Mutations in a minibinder against an FMN-dependent NADH:quinone oxidoreductase

The target was an FMN-dependent NADH:quinone oxidoreductase from Alphaproteobacteria.

Target sequence: MKTLLVMDASPRKDAVSRQLTNRFIDRVSAKFPDVRIIHRDLGASPLEHIDDELIDALRREPETLSERQQAARQASDQMIAEMDDADAIVVGSPLHNFTITGALRTWIDHVARPGKTFGYDPETGPKGLLSDKPVYVLSARGGKYGDGSPEDPHPADFQSGYLRHIFGFMGLKDVRIIAANGMDMGPEPRAEGLAEAHAKIDEAVNALEAEAAAA

Starting binder sequence: MKKKNKNVNLVVVEGTAKEFLKKSDITSGVSIIVKPEDYFAAVDLQNVEDLTYEELKELIKENQEEVDLSEKEIEKLSKRMYESIREYLQ

Predicted structure:
Amino acid sequence: MKTLLVMDASPRKDAVSRQLTNRFIDRVSAKFPDVRIIHRDLGASPLEHIDDELIDALRREPETLSERQQAARQASDQMIAEMDDADAIVVGSPLHNFTITGALRTWIDHVARPGKTFGYDPETGPKGLLSDKPVYVLSARGGKYGDGSPEDPHPADFQSGYLRHIFGFMGLKDVRIIAANGMDMGPEPRAEGLAEAHAKIDEAVNALEAEAAAA
Amino acid sequence: MKKKNKNVNLVVVEGTAKEFLKKSDITSGVSIIVKPEDYFAAVDLQNVEDLTYEELKELIKENQEEVDLSEKEIEKLSKRMYESIREYLQ
Repeated sequence: MKTLLVMDASPRKDAVSRQLTNRFIDRVSAKFPDVRIIHRDLGASPLEHIDDELIDALRREPETLSERQQAARQASDQMIAEMDDADAIVVGSPLHNFTITGALRTWIDHVARPGKTFGYDPETGPKGLLSDKPVYVLSARGGKYGDGSPEDPHPADFQSGYLRHIFGFMGLKDVRIIAANGMDMGPEPRAEGLAEAHAKIDEAVNALEAEAAAA
Repeated sequence: MKKKNKNVNLVVVEGTAKEFLKKSDITSGVSIIVKPEDYFAAVDLQNVEDLTYEELKELIKENQEEVDLSEKEIEKLSKRMYESIREYLQ
């Protein structure tokens, strides 16, 4: 593994999802001492909301671009390149109001672009354009909302299915959810949920090391 | 006189990524992180387009006071970080 993209979606500096991405970084750095980590902090430095001018820049073909539109297109192109160049992607994504944070949703709005991350094949329909790779979603939950599995989805988890769908739509079909449940349920459920998430992070990094050795 | 790369944020810290990310001063929201040995080094990618190798090396010297890097370690980190920045900007 040469390049890891890590994105933090939480607006809070002390968020559990940031503790999870920090653990992932620590474990990857220990297993891959030459790894380069691109860290995008969506929570601390959120992108602006998409408006009519930015839709024109990112999803249409205007004849001229304002300075704002040029900057947005350049930033979007760079964020798309970060995903495509990475060997794996990690997203710290707390469950806020049963789904993703506004900052993560805004990032999706800036990178889901026709001709860049998705296209259309006349014979087979919609087509994701990113090179496939593992995407780890490290999800912190105040209550207990299951493990994010598509086989047994929790009815109040509107994050896991959405992220699996939108990453898959862009060509990233290997979405792996690691959940830390029970963060607001007192010290024992919190400690148990963290221990489970930590063990799964350690297993995931060991799997990435084994996959890199077999390549 | 152009206002540029004098506003480049860089940190070098021992310990864990948690300690590292708390000290990061994020202006662009994007950083490159490397872990050459028992320390993390990161640079905020704001205003790095015109950053020279020697300017980066000086930033590393100025920002490594909590980690006492040898001259050899500074040279190795500077090369690794500079190459990472150039590759990202391509």

All structures and changes in binding described here were predicted by computation, and none was measured.

The first design applied Ala17→Leu + Ser28→Ile + Phe40→Asn + Arg80→His to the starting binder, the initial template. Ala17 had nestled against the target's Asn22 and Ile25, Ser28 had grazed Ser45, Phe40 had rested on Ile25, and Arg80 had hydrogen-bonded to the backbone of the target's Pro33 and Val35. The combination was predicted to be very harmful. No reliable binding arrangement emerged, so the damage could not be traced to any one mutation.

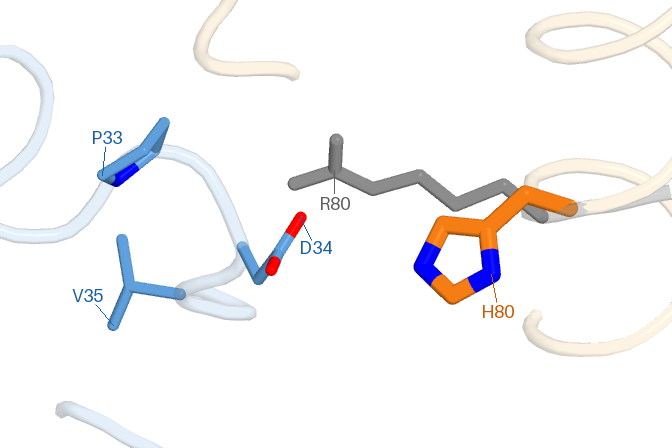
Arg80→His overlaid on the template's pose near the target's Pro33, Asp34 and Val35, with the old side chain gray, the new one orange and target residues blue. Here and below, any dashes link polar atoms that lie close in one sampled model; the text follows the consensus of the predictions, so the two can differ.

Ser31→Val + Phe40→Glu changed a binder strand residue whose backbone paired with the target's His39, along with the ring covering the target's Ile25. The prediction was strongly harmful, and the binder's placement became uncertain. A carboxylate would plausibly suit the hydrophobic Ile25 poorly, though Val31 may have contributed.

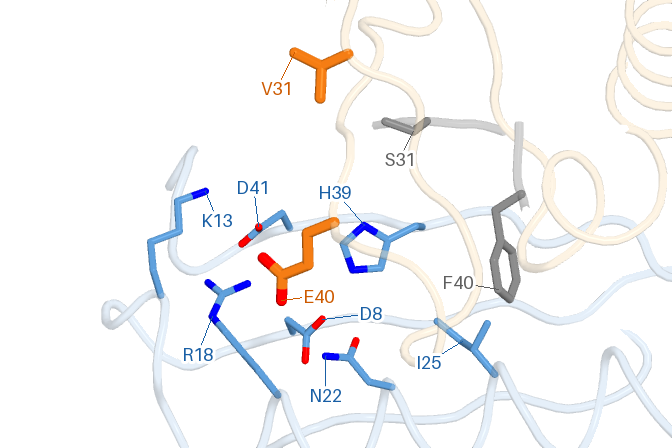
Phe40→Glu and Ser31→Val overlaid on the template's pose, with target residues including Asn22, Ile25 and His39.

Next came Lys18→Glu + Gly29→Ala + Ser31→Leu + Arg80→Phe. Lys18 had touched the target's Asn22, Gly29 and Ser31 had made backbone hydrogen bonds with Asp41 and His39, and Arg80 had held the Pro33–Val35 loop. This set was predicted to be harmful. The backbone bonds at binder positions 29 and 31 disappeared, Glu18 sat near the like-charged target Asp26, and Phe80 lay against Asp34 and Arg36 without hydrogen bonding. Disrupted pairing between the binder and target strands was a likely cause.

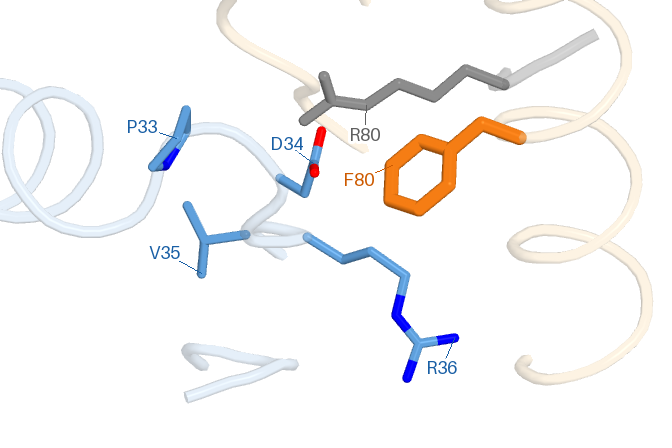
Arg80→Phe beside the target's Pro33, Asp34, Val35 and Arg36.

In Leu21→Val + Gly29→Met + Phe40→Met + Tyr88→Asn, the old Leu21 had only brushed the target, Gly29 had paired with Asp41, and Phe40 had covered Ile25. Tyr88 had lain across the target's Ile38, Gln78 and Glu82, hydrogen-bonding to the last two. Together the mutations were predicted to be severely harmful. The complex could not be modelled with confidence, perhaps because two aromatic contacts were removed while a long side chain replaced glycine.

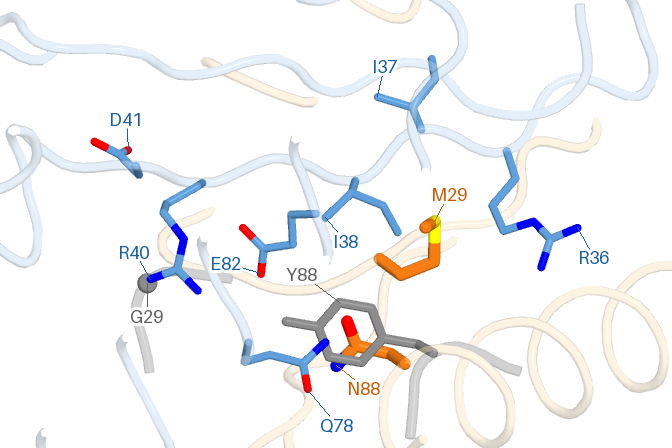
Tyr88→Asn and Gly29→Met overlaid on the template's pose, with target residues including Ile38, Asp41, Gln78 and Glu82.

Arg80→Tyr + Tyr88→His altered the binder's third helix where it met the target's Pro33–Val35 loop and the patch of Ile38, Gln78 and Glu82. A very harmful effect was predicted. Much of the contact survived: Tyr80 bonded to the backbone of Asp34 and Val35, and His88 occupied the same patch and bonded to Gln78. The hydrogen bond to Glu82 was gone, however, suggesting that the reach of tyrosine's hydroxyl mattered.

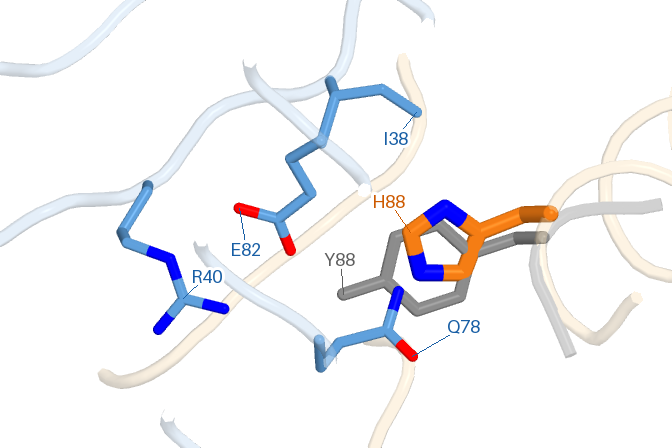
Tyr88→His among the target's Ile38, Arg40, Gln78 and Glu82.

Ile26→His + Arg80→Met replaced a binder loop residue with no lasting target contact and the arginine bonded to the target's Pro33 and Val35. The pair was predicted to be harmless but no improvement, so the template stayed. Met80 kept only the contact with Asp34, while His26 hydrogen-bonded to the target's Asp41 and, through its backbone, Ser45. Either gains offset losses or the arginine's bonds were dispensable.

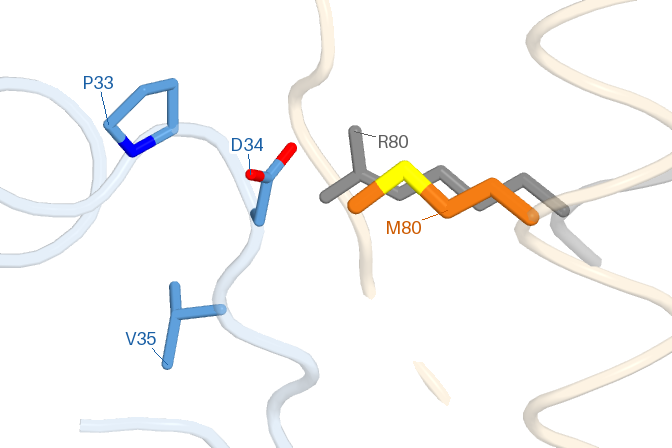
Arg80→Met next to the target's Pro33, Asp34 and Val35.

Ser31→Tyr + Phe40→Tyr revisited the binder residues facing the target's His39 and Ile25. This design was predicted to be harmful. Tyr31 retained the backbone pairing, and Tyr40 stayed on Ile25 while adding a hydrogen bond to the target's Asp26. The contacts did not explain the decline.

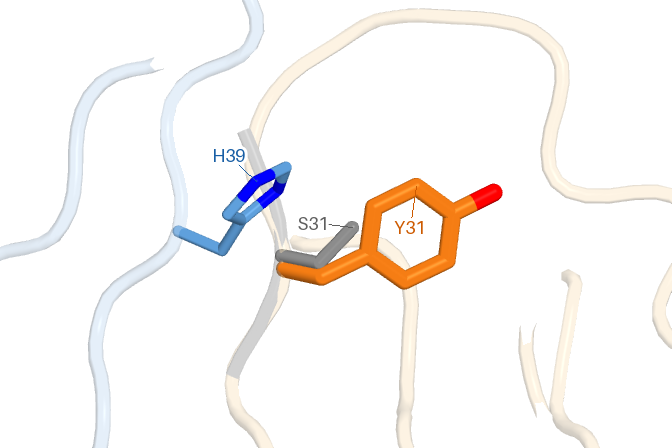
Ser31→Tyr beside the target's His39.

Thr16→His + Val30→Glu changed a threonine that skimmed the target's Asp26 and a valine that leaned on its Arg40. The two were predicted to be highly harmful, and no dependable pose was found. Glutamate near arginine might seem attractive, but the target's Glu82 was also close, and valine's nonpolar surface and preference for strands may have been worth more.

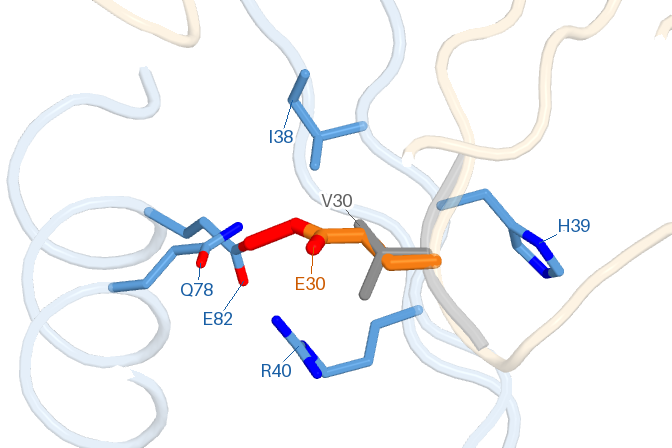
Val30→Glu with the target's Ile38, His39, Arg40, Gln78 and Glu82.

Ala17→Val + Ser31→Arg + Ile32→Lys + Tyr88→Trp spanned the interface. Ala17 had met the target's Asn22 and Ile25, Ser31 its His39, Ile32 its Arg36 and Ile38, and Tyr88 its Ile38, Gln78 and Glu82. The predicted effect was very harmful, leaving the binder without a well-defined position. Added bulk and new positive charges near the target's Arg36 were both possible reasons.

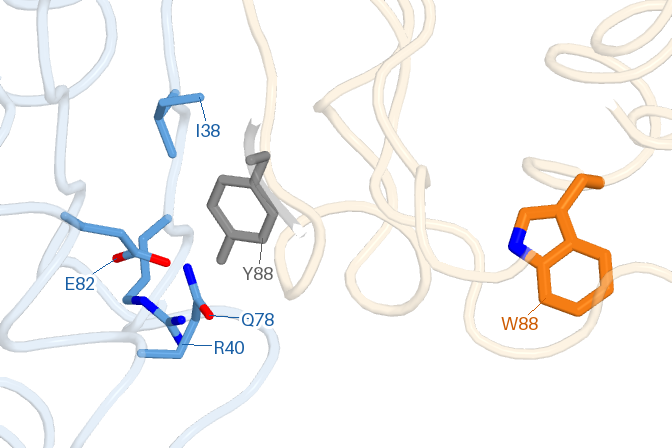
Tyr88→Trp overlaid on the template's pose among the target's Ile38, Arg40, Gln78 and Glu82.

Ser28→Gly + Phe40→Tyr replaced the binder's light touch on the target's Ser45 and its ring on Ile25. These mutations were predicted to be harmless, with no clear gain, and were not kept. Gly28 remained peripheral, and Tyr40 again covered Ile25 and bonded to the target's Asp26. Position 40 apparently tolerated tyrosine, which made Tyr31 the likelier problem in the earlier double-tyrosine design.

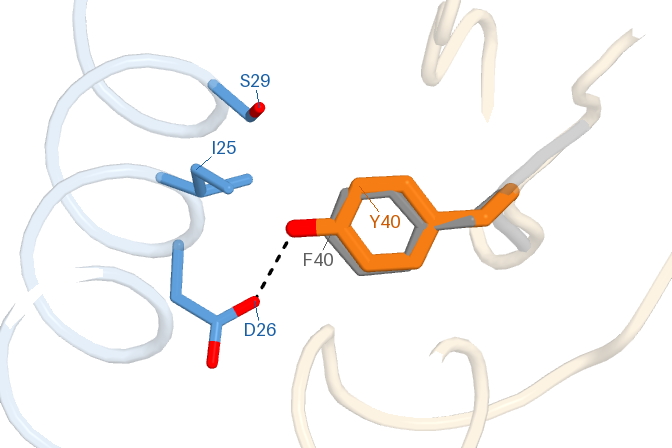
Phe40→Tyr near the target's Ile25, Asp26 and Ser29.

Ser28→Asp + Ser31→Asp put acids where the binder had grazed the target's Ser45 and paired with its His39. The change was predicted to be strongly harmful. Asp28 stayed at the margin and Asp31 kept the backbone bond, so lost contacts were not the explanation. Charge near the target's Asp41 may have been unfavorable, as may aspartate's poor fit in strands.

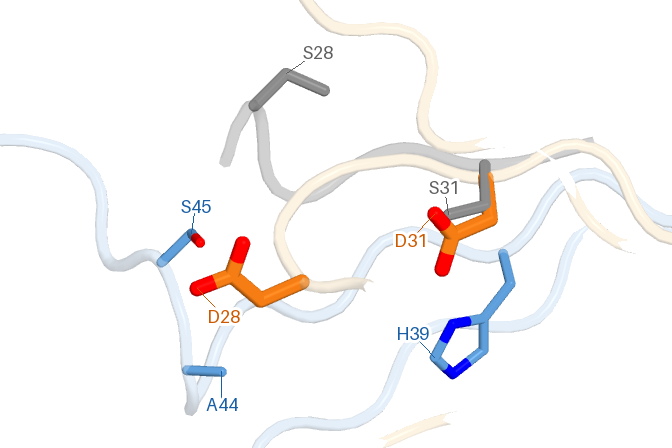
Ser31→Asp and Ser28→Asp with the target's His39, Ala44 and Ser45.

Thr16→Lys + Ala17→Tyr + Lys18→Tyr + Tyr88→Asn rewrote the binder segment facing the target's Asn22, Ile25 and Asp26, and replaced the tyrosine bonded to Gln78 and Glu82. Again the prediction was very harmful, with no trustworthy model of the complex. A ring probably could not fit alanine's space, and asparagine was likely too short to stand in for Tyr88.

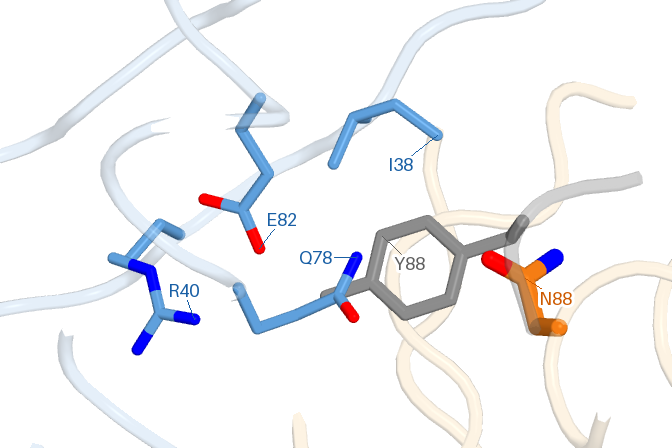
Tyr88→Asn overlaid on the template's pose near the target's Ile38, Arg40, Gln78 and Glu82.

In Lys18→Glu + Ile26→Leu + Gln64→Pro + Arg80→Met, Lys18 had contacted the target's Asn22 and Arg80 its Pro33–Val35 loop, while Ile26 and Gln64 had no consistent partner. The combination was predicted to be helpful and became the template. Glu18 only brushed Asn22, Met80 touched Asp34, and neither Leu26 nor Pro64 made steady contact. The binder's Val34 gained the target's Arg36, while its Ile33 lost side-chain contact with Ile37. These shifts did little to explain the gain, which may have come from the binder's own fold, for instance through proline stiffening a loop.

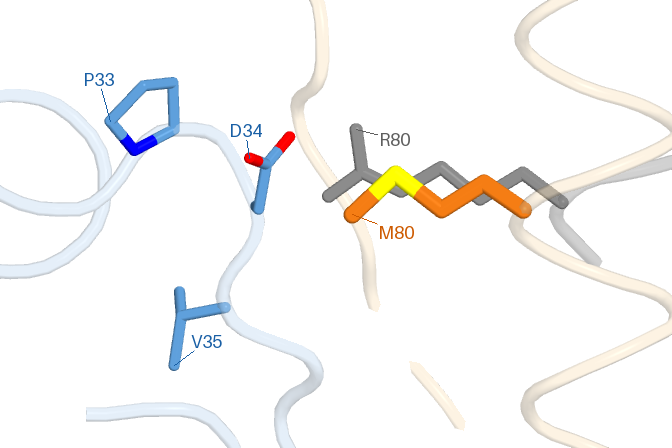
Arg80→Met alongside the target's Pro33, Asp34 and Val35.

On this template, Glu18→Gln + Val30→Ile + Phe40→Arg + Met80→Ile changed the residues meeting, respectively, the target's Asn22, Arg40, Ile25 with Ser29, and Asp34. The set was predicted to be very harmful. Ile30 kept its contact, but Gln18 and Ile80 drew away. The binder's new Arg40 formed a salt bridge with the target's Asp26 and a hydrogen bond with Asn22, yet both it and Ala17 lost contact with Ile25. Exposed polar bonds probably could not repay the uncovering of that hydrophobic residue.

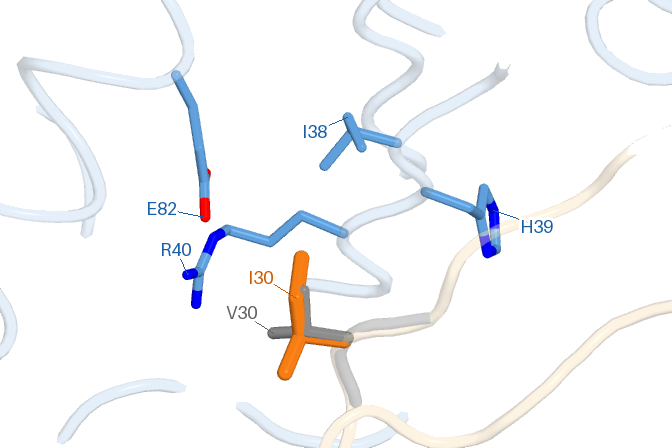
Val30→Ile with the target's Ile38, His39, Arg40 and Glu82.

Ile32→Leu + Lys35→Ser altered the binder's contacts with the target's Ile38 and Ser29. The pair was predicted to be harmless, neither better nor worse, and the template was retained. Both new residues touched the target only lightly, implying that close side-chain contact at these positions was not essential.

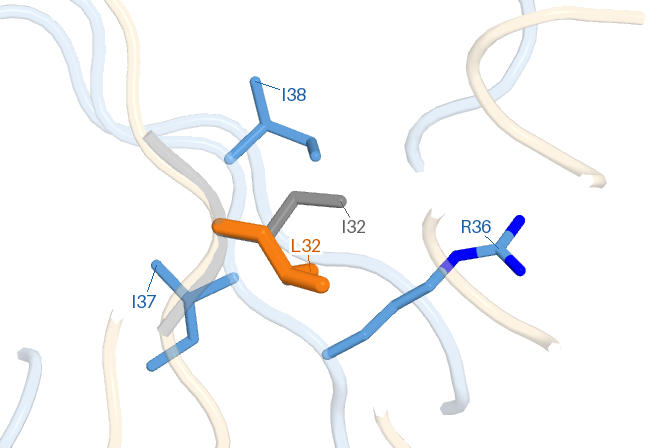
Ile32→Leu near the target's Arg36, Ile37 and Ile38.

Phe20→Val + Met80→Arg shrank a residue of the binder's first helix that had no steady target contact and restored arginine where methionine had touched the target's Asp34. This was predicted to be helpful, and both mutations entered the template. Arg80 formed a salt bridge with Asp34 and bonded to the backbone of Pro33. Val20 stayed off the interface, but the binder's Leu21 now reached the target's His39, Ile33 regained Ile37, and Ser84 made a backbone hydrogen bond to Arg36. The salt bridge and a resettling of the helix around the smaller valine were both plausible contributors.

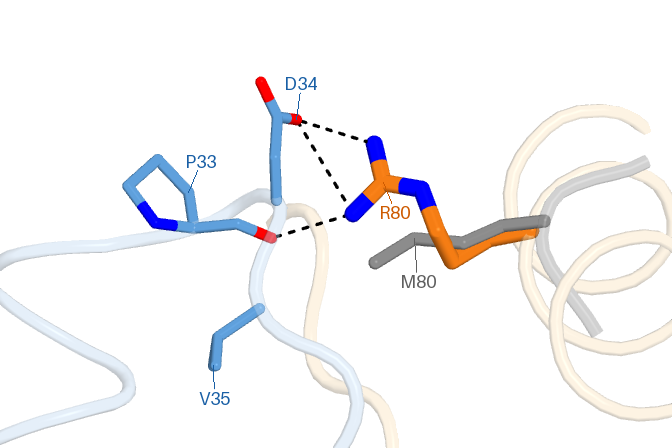
Met80→Arg beside the target's Pro33, Asp34 and Val35.

Thr27→Glu + Met81→Leu involved a threonine at the fringe of the target's Ser45 and a methionine with no regular target contact. The prediction was harmless, with essentially no change, and neither was adopted. Glu27 still just skimmed Ser45 and Leu81 made no lasting contact, as expected for positions outside the core of the interface.

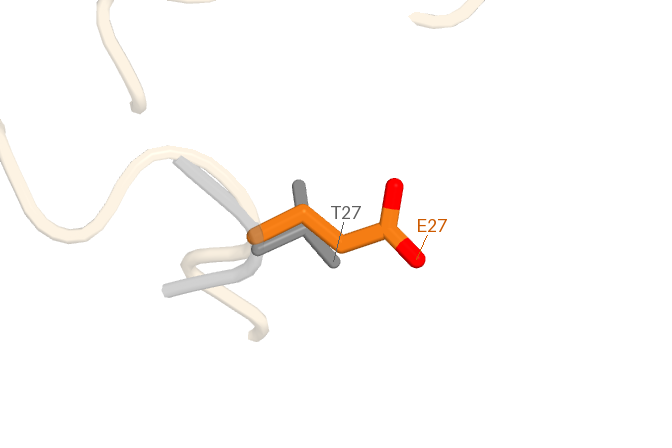
Thr27→Glu, with no target residue near enough to be drawn.

In Ala17→Ser + Leu26→Met + Glu87→Ser + Tyr88→Met, Ala17 had sat against the target's Asn22 and Ile25, and Leu26 had by now settled on Asp41, with a backbone bond to Ser45. Glu87 had touched the target's Arg36, and Tyr88 its Ile38, Gln78 and Glu82. The design was predicted to be strongly harmful. Ser17 added hydrogen bonds to Asn22 and Asp26, and Ser87 bonded to Arg36, but Met26 slipped off Asp41 and Met88 lost Gln78 and the bond to Glu82. The new serine bonds apparently could not make up for those losses.

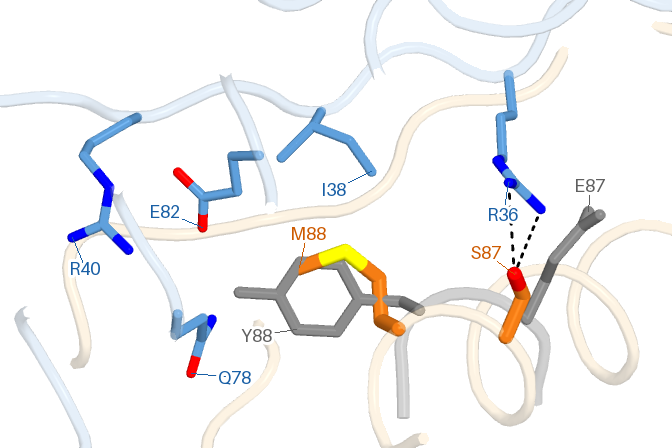
Tyr88→Met and Glu87→Ser with the target's Arg36, Ile38, Arg40, Gln78 and Glu82.

The best design overall was the template that emerged from Phe20→Val + Met80→Arg. It differed from the start by Lys18→Glu + Phe20→Val + Ile26→Leu + Gln64→Pro, and was predicted to bind far better, with a confidently modelled interface.

Final binder sequence: MKKKNKNVNLVVVEGTAEEVLKKSDLTSGVSIIVKPEDYFAAVDLQNVEDLTYEELKELIKENPEEVDLSEKEIEKLSKRMYESIREYLQ

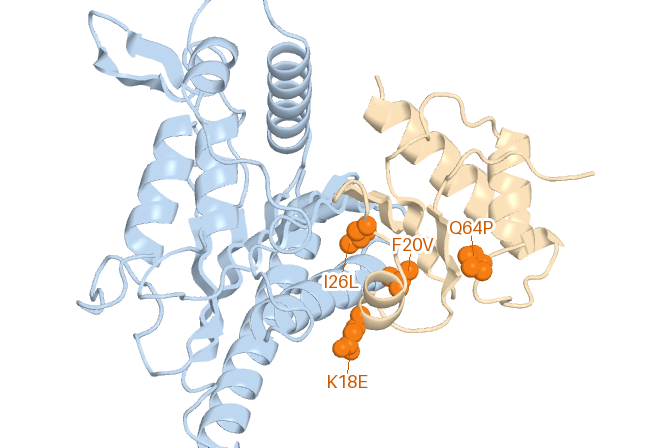
The final complex, with the target pale blue, the binder pale orange and side chains that differ from the start as orange spheres.

The predictions favored a binder that paired along the target's Ile37–Asp41 strand through the backbones of Gly29, Ser31 and Ile33, with Val30, Ile32 and Val34 meeting the target's Arg40, Ile38 and Arg36. They favored covering the target's Ile25 with a small Ala17 and an aromatic residue at binder position 40, either phenylalanine or tyrosine. On the binder's third helix, the preferred residues were Tyr88, spanning the target's Ile38 and Gln78 and bonding to Glu82, and Arg80, pairing with Asp34, although methionine was tolerated there.

Every design that replaced the binder's Ala17, Gly29, Val30, Ser31 or Tyr88, or made position 40 nonaromatic, was predicted to bind worse. Because mutations always came in groups, these were patterns rather than isolated effects. The predictions argued against adding bulk or charge at positions 29 to 31 and against trading hydrophobic cover for extra hydrogen bonds. They favored keeping the central contacts and varying the residues beside and behind them.